The target was an MmcQ-like protein from Pedobacter, possibly a single domain of it, and the binder was a nanobody of 114 residues.

Target sequence: MITAAWIESVCLDFEGVTEHPHFDKKAFKFKNRIFATLDFERGKLSIKLSEIDQSVFCDFQPEKIYRANGAWGKQGWTIFAFNTLKSAMLIDALTLGYVMISQNKNKLS

Starting nanobody: QVQLQESGGGLVQAGGSLRLSCAASGSISSMYFTGWYRQAPGKQREFVAISTMFRDYYAGSVKGRFTISRDNAKNTVYLQMNSLEPEDTAVYYCNVMLGIRRYWGQGTQVTVSA

This is the structural model for those sequences.
Amino acid sequence: MITAAWIESVCLDFEGVTEHPHFDKKAFKFKNRIFATLDFERGKLSIKLSEIDQSVFCDFQPEKIYRANGAWGKQGWTIFAFNTLKSAMLIDALTLGYVMISQNKNKLS
Amino acid sequence: QVQLQESGGGLVQAGGSLRLSCAASGSISSMYFTGWYRQAPGKQREFVAISTMFRDYYAGSVKGRFTISRDNAKNTVYLQMNSLEPEDTAVYYCNVMLGIRRYWGQGTQVTVSA
Repeated sequence: MITAAWIESVCLDFEGVTEHPHFDKKAFKFKNRIFATLDFERGKLSIKLSEIDQSVFCDFQPEKIYRANGAWGKQGWTIFAFNTLKSAMLIDALTLGYVMISQNKNKLS
Repeated sequence: QVQLQESGGGLVQAGGSLRLSCAASGSISSMYFTGWYRQAPGKQREFVAISTMFRDYYAGSVKGRFTISRDNAKNTVYLQMNSLEPEDTAVYYCNVMLGIRRYWGQGTQVTVSA
């Protein structure tokens, strides 16, 4: 079972990430930019992902992983209903969210 | 810095197979994420197959037909494509992530004729 403490430990293991209250949720920031928010009571973890990474997870389990409404979803915010998801997949998603927010520019070859 | 070289694309009849290769200039054993994406003319780039340290992910349209793999000794990522269909026609791009940096190859054309 995925716990709030476990999610917090994964996020805080990324270099430079800090935890902050965010209304009734917890936010995880890198250089003052939020890349993930935890709504533990509702069982939702929201992660900001690039469009290509967002499609990976949304296609994988569309009932449990979906784009946030409106402009938030277009900006990459992706909601994970994490209570029934595998921990390895959440680590993958959080890692990709961290990679995205830690870059200053879009990645092109 | 990592440089990527794709190869193995080409023209093939429907039902055929191709194996794409992506040779990396650096060790891929330390790469968290490797993957293949494709872009058909006039369409957005889409994910095909991704391998992380934990699991593989496949787009629904290729699941069961395509297999991603890697050979760390050769610093090479592979995409085995079986039962090819005309809808698989696209430029295929290799993508790898080392630390926080993403690297893309230049792409290799795959064309599947009816």

The site was helical, taking in target residues between I52 and F60 and between A88 and Q103. Numbering runs sequentially along each chain rather than following an antibody scheme. All structures were predicted, and every effect came from comparing modelled interfaces, with nothing measured.

At the start, the nanobody's Y32, T52 and Y57 hydrogen-bonded to target D92, and its R102 formed a salt bridge with target D53. Its framework residues Y37, F47 and W104 covered target I52, V56 and D59, while its F33 and M97 lay against target L96.

The first candidate, I50Y/M97Q, was predicted to weaken the interface. In CDR2, the tyrosine met target V56 just as the isoleucine had. In CDR3, M97 had rested on target L96 and V99, which the polar glutamine only grazed. The binder's Y32 also lost target D92, and its R55 lost target F60. Poorer cover of a hydrophobic patch was a plausible cause, though the mutations were not separated.

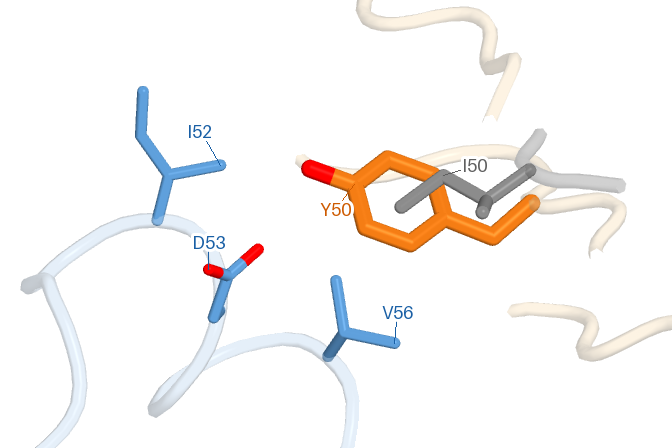
I50Y near target I52, D53 and V56, with the old side chain in gray, the new one in orange and target residues in blue. Each close-up shows one of several predicted models, with close polar atoms joined by dashes; the discussion ignores those that don't recur across predictions.

With I100T, in CDR3, modelled engagement was comparable to that of the starting design, which stayed in place. The hydrogen bond to target Q103 involved the backbone and survived the swap, and the threonine added a contact with target S102 to no evident benefit.

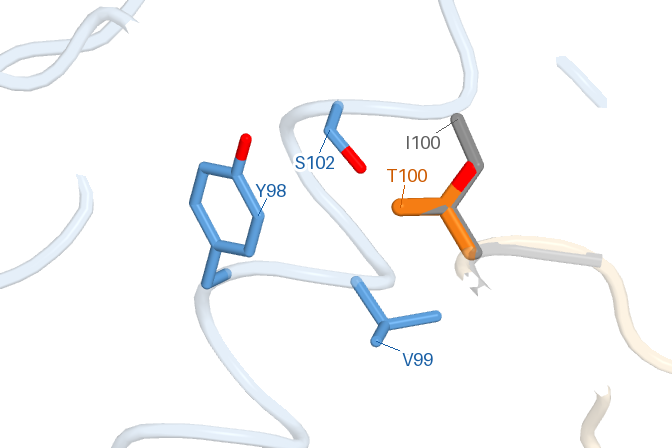
I100T beside target Y98, V99 and S102.

In the presence of Y32D, predicted binding appeared diminished. This CDR1 tyrosine had hydrogen-bonded to target D92 and lain against both D92 and T95. Aspartate made no lasting contact, probably because it was too short and brought a negative charge toward another carboxylate. A new contact between binder I100 and target Y98 did not compensate.

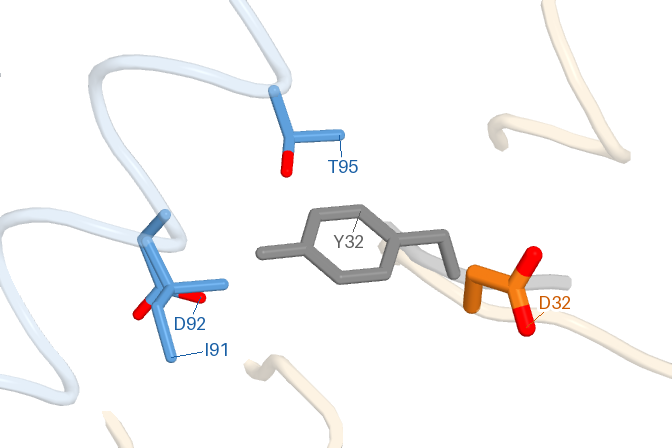
Y32D with target I91, D92 and T95.

F33G, next along CDR1, shifted computed binding unfavorably. The phenylalanine had covered target L96, and glycine left nothing in its place. Binder M97 also slipped off target V99, although binder I100 reached target S102. The ring seemed to supply useful hydrophobic cover and perhaps to support its neighbors.

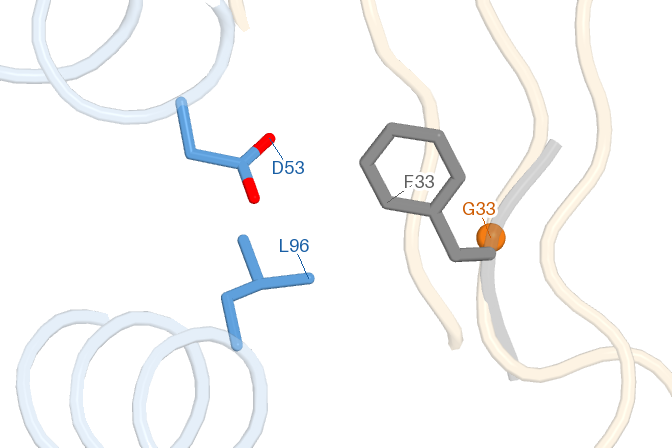
F33G with target D53 and L96.

If Y32R/F33I were made, the nanobody was expected to bind worse. Arginine might have seemed a natural partner for target D92, but it hydrogen-bonded to target T95 and gave up the tyrosine's hold on the aspartate. The isoleucine still reached target L96, while binder M97 lost that residue and binder Y57 no longer nestled against D92. Either mutation could have contributed.

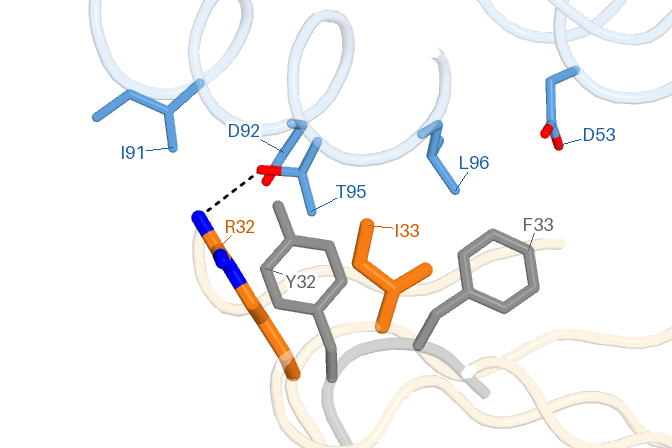
Y32R/F33I among target D53, I91, D92, T95 and L96.

Following R102Q, the nanobody was predicted to bind far less tightly. This CDR3 arginine had paired with target D53, and a neutral glutamine cannot form that salt bridge. The complex could no longer be placed reliably, so there were no new contacts to interpret, but the result suggested that the charge pair helped anchor the binder.

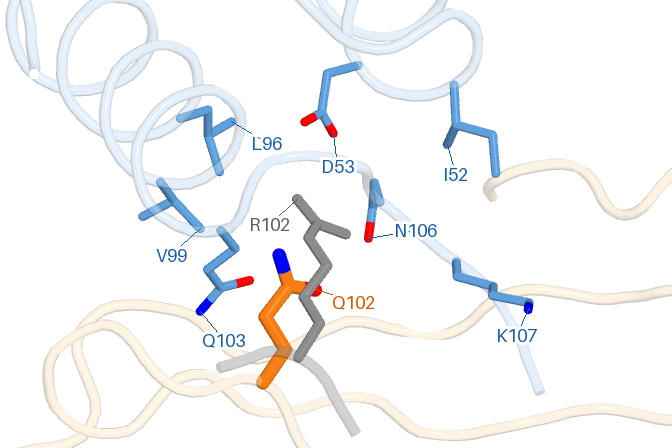
R102Q with the surrounding target residues, including I52, D53 and L96.

The model indicated that I100Q/Y103W left the interface about as strong as before, and the pair was not kept. The glutamine traded the backbone hydrogen bond to target Q103 for contact with target Y98, and binder M97 lost target L96. Neither aromatic at binder position 103 engaged the target consistently. This part of CDR3 looked tolerant.

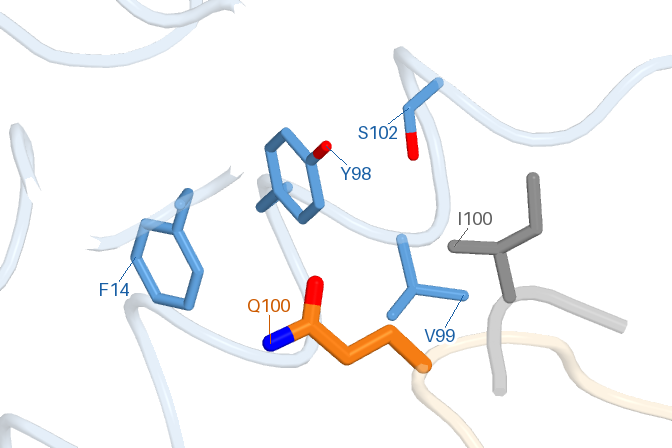
I100Q near target F14, Y98, V99 and S102.

For I50Y/I100A, predicted engagement was reduced. The tyrosine again met target V56, and the alanine touched target Q103 without the former hydrogen bond. Close contact with target D92 passed from binder Y32 to binder F33. Since I50Y had now appeared in two weaker candidates, I suspected that its ring was too bulky there, though it was never tested alone.

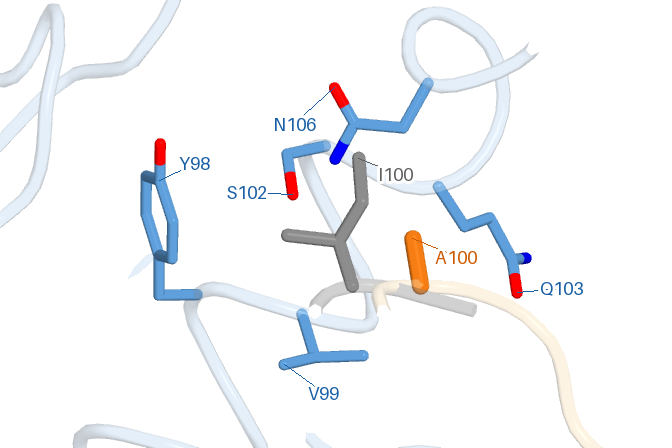
I100A beside target Y98, V99, S102, Q103 and N106.

R55V, in CDR2, shifted modelled binding favorably and gave a new best design so far, so later candidates carried it. The arginine had leaned on target F60 without forming a salt bridge, whereas the valine settled against target A88. Binder F54 lost target I91 along the way. A compact nonpolar side chain probably suited this spot better than a long, flexible one with an unpaired charge.

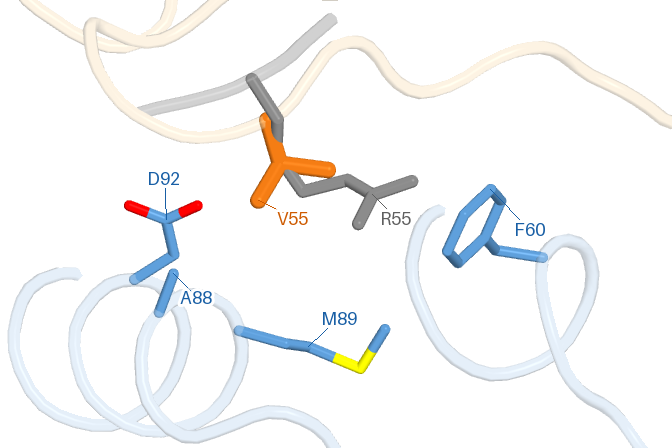
R55V with target F60, A88, M89 and D92.

If M97W were added, the nanobody was expected to bind much worse. Tryptophan touched target L96 and V99, as methionine had. Elsewhere, binder V55 moved from target A88 to F60, and binder F47 picked up target S55. These contacts did not explain so large a drop, although the rigid indole may have wedged the partners into a poorer fit.

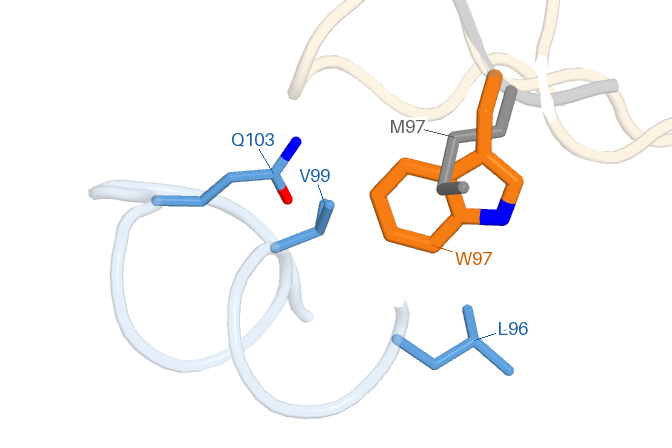
M97W next to target L96, V99 and Q103.

Following Y32F/Y57S, predicted binding was far weaker, and the model found no trustworthy arrangement of the complex. Both tyrosines had donated hydrogen bonds to target D92, and Y57, in CDR2, had also spread across target V56, F57, F60 and M89. Phenylalanine lacks the hydroxyl, and serine lacks the ring and its reach. Removing both features was presumably too much, but their shares could not be separated.

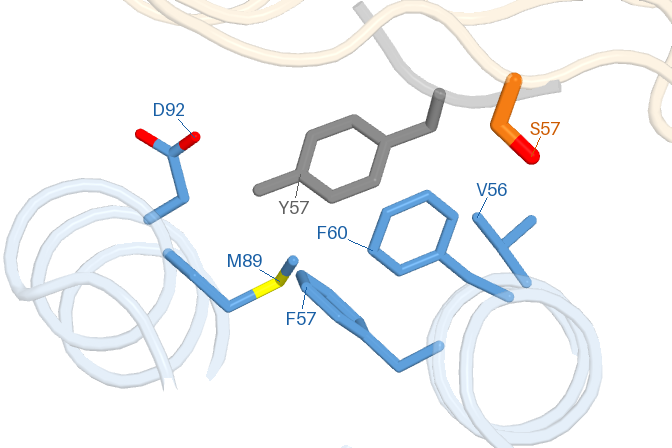
Y57S with target V56, F57, F60, M89 and D92.

T52S/F54Y, both in CDR2, was predicted to strengthen the interface, and the pair joined R55V in the best design so far. Serine kept the hydrogen bond to target D92 while shedding the threonine's additional contact with it. F54 had rested on target A88, whereas the tyrosine only brushed A88, I91 and D92. Binder Y32 now reached target L96 too. Losing a methyl group may have let the loops seat better, but neither mutation could be credited alone.

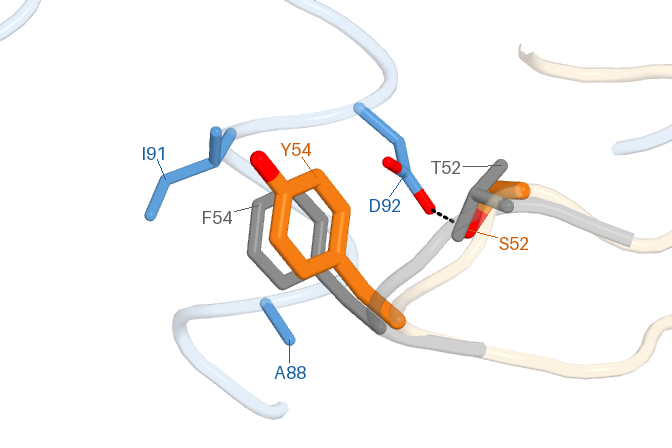
T52S/F54Y near target A88, I91 and D92.

With V55M/I100T, computed engagement fell below that of the best design so far. Methionine reached beyond target A88 to F60, K86 and M89. The threonine made a backbone hydrogen bond to target Q103, where the isoleucine had by now been lying against V99 and Q103. Meanwhile binder Y32 lost target L96, and binder F33 left target V56 and F57, which it touched in the best design so far, for D92. The longer side chain at 55 may have gained its contacts at CDR1's expense.

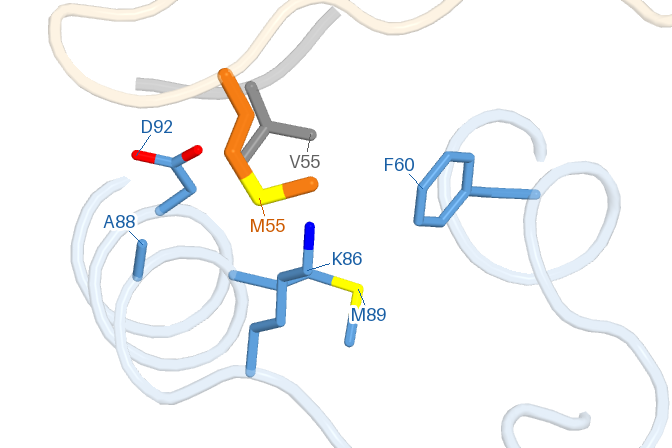
V55M among target F60, K86, A88, M89 and D92.

In the presence of Y32L/I100T, modelled binding appeared weaker. Leucine kept none of the tyrosine's contacts with target D92, T95 and L96, and binder F33 again moved from target V56 and F57 to D92. The threonine retained target V99 and made the backbone hydrogen bond to Q103. Hydrophobicity alone seemed insufficient at position 32, where tyrosine offered both a ring and a well-placed donor.

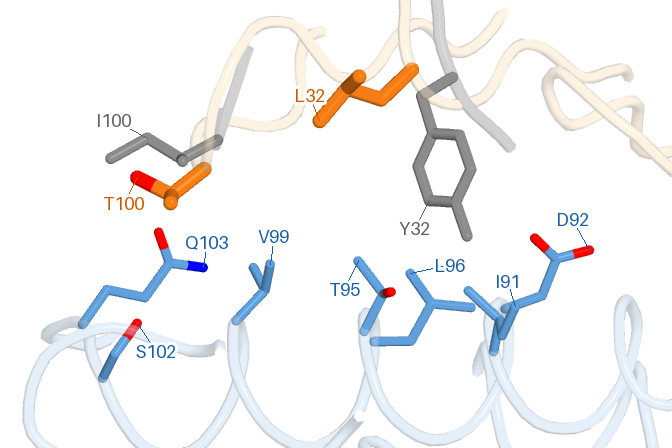
Y32L/I100T with target residues including D92, T95, L96, V99 and Q103.

V55N/Y57F moved predicted binding in an unfavorable direction. The phenylalanine preserved the ring's contacts with target V56, F57, F60 and M89 but could not hydrogen-bond to D92. Asparagine exchanged the valine's nonpolar contact for hydrogen bonds to target D92 and the backbone of A88. The new bonds evidently did not repay the loss of the hydroxyl, the valine or both.

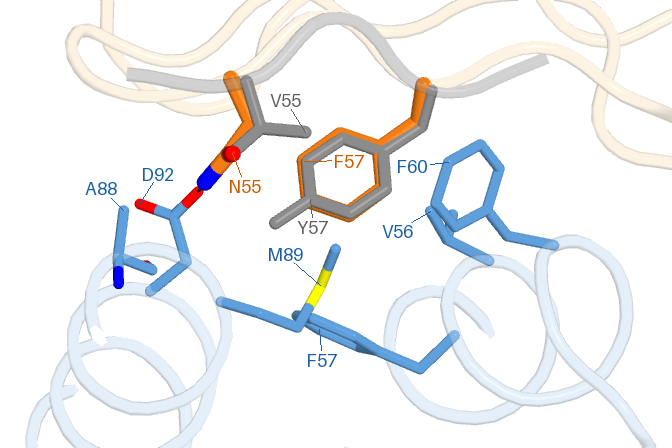
V55N/Y57F with target V56, F57, F60, A88, M89 and D92.

If S52F/Y57I were made, the nanobody was expected to bind far worse. The phenylalanine pushed in against target V56, F57, D92 and L96, giving up the serine's hydrogen bond, and the isoleucine held only target F60. Binder Y32 lost D92 and L96 as well. Backbone hydrogen bonds from binder M53 and Y54 to D92, and a Y54 contact with target I91, seemed poor substitutes for the hydroxyls that had surrounded the aspartate.

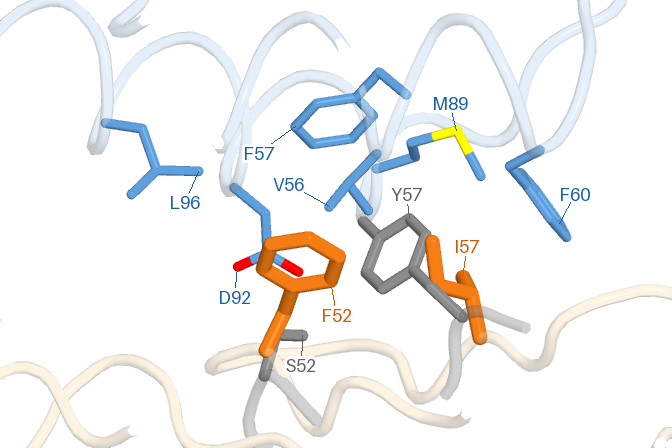
S52F/Y57I among target V56, F57, F60, M89, D92 and L96.

Following I100T alone, the nanobody was predicted to bind about as tightly as the best design so far, which kept its isoleucine. The threonine stayed against target V99 and hydrogen-bonded to Q103 instead of simply touching it. This neutral result pointed to V55M and Y32L as the likely liabilities in the earlier pairs containing I100T.

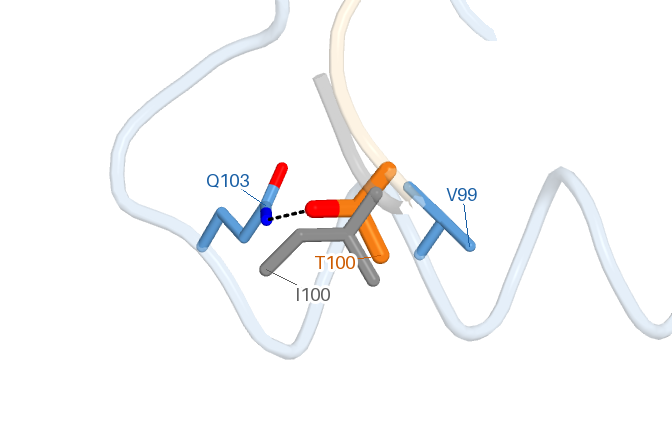
I100T beside target V99 and Q103.

The model suggested that Y58R/R102G weakened the interface. In CDR2, position 58 merely exchanged a glancing contact with target F60 for one with D59. Glycine lost the arginine's salt bridge to target D53 and its contact with I52, and only skimmed N106. The nanobody shifted on the target, with its Y32 leaving target L96 and its F33 leaving target V56 and F57. The missing charge pair was the likelier cause.

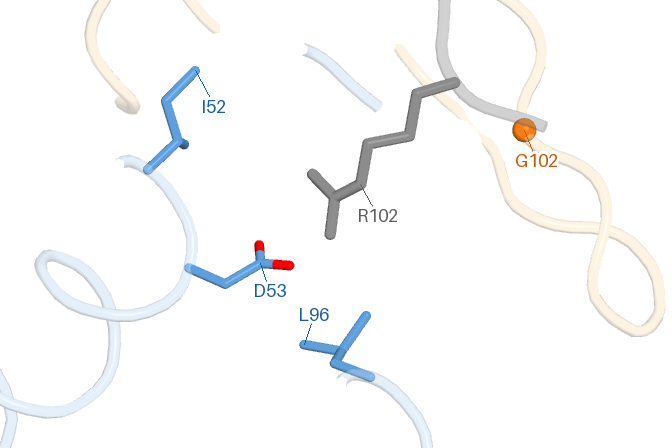
R102G with target I52, D53 and L96.

For Y58D/R102K, modelled engagement was lower than for the best design so far. Lysine kept the salt bridge to target D53 but lost I52, and the aspartate sat marginally against target D59, a like charge. The same CDR1 contacts disappeared, although binder G60 gained a backbone hydrogen bond to D59. Charge alone may not have replaced arginine, but Y58D could also have been responsible.

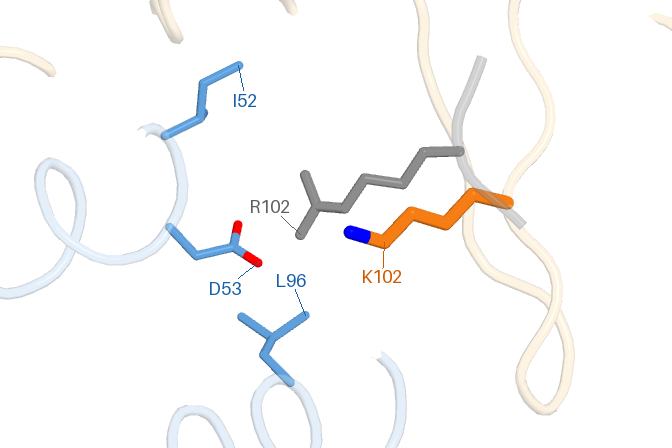
R102K with target I52, D53 and L96.

The best design overall carried T52S/F54Y/R55V, all in CDR2. It was predicted to bind far better than the starting nanobody, and its interface was modelled with confidence.

Final nanobody: QVQLQESGGGLVQAGGSLRLSCAASGSISSMYFTGWYRQAPGKQREFVAISSMYVDYYAGSVKGRFTISRDNAKNTVYLQMNSLEPEDTAVYYCNVMLGIRRYWGQGTQVTVSA

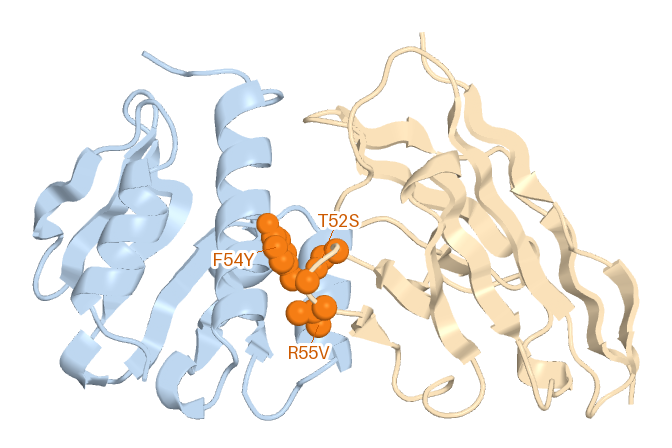
The final complex, with the target in pale blue, the binder in pale orange and side chains that differ from the start as orange spheres.

Taken together, the predictions favored a binder that surrounded target D92 with hydroxyls from Y32, S52 and Y57, with the two tyrosine rings also covering neighboring helical surface. They favored arginine at binder position 102, pairing with target D53 and lying against I52. Over target L96 and V99 they preferred hydrophobic cover from the binder's F33 and flexible M97, and beside target A88 a compact valine at 55. Binder Y54 came with the improved loop, although its own contribution remained uncertain. Framework Y37, F47 and W104 covered target I52, V56 and D59 but were never varied, while binder position 100 tolerated some polar replacements.

The changes to avoid, by these predictions, were removing the charge at binder position 102, replacing the tyrosines at 32 or 57, stripping the side chain from 33, and putting tryptophan at 97 or a long side chain at 55. Large rings at 50 and 52 were suspect too, though seen only alongside other mutations. Extra contacts seldom appeared to help when they displaced the hydroxyls around target D92 or the CDR1 rings from the target's hydrophobic surface.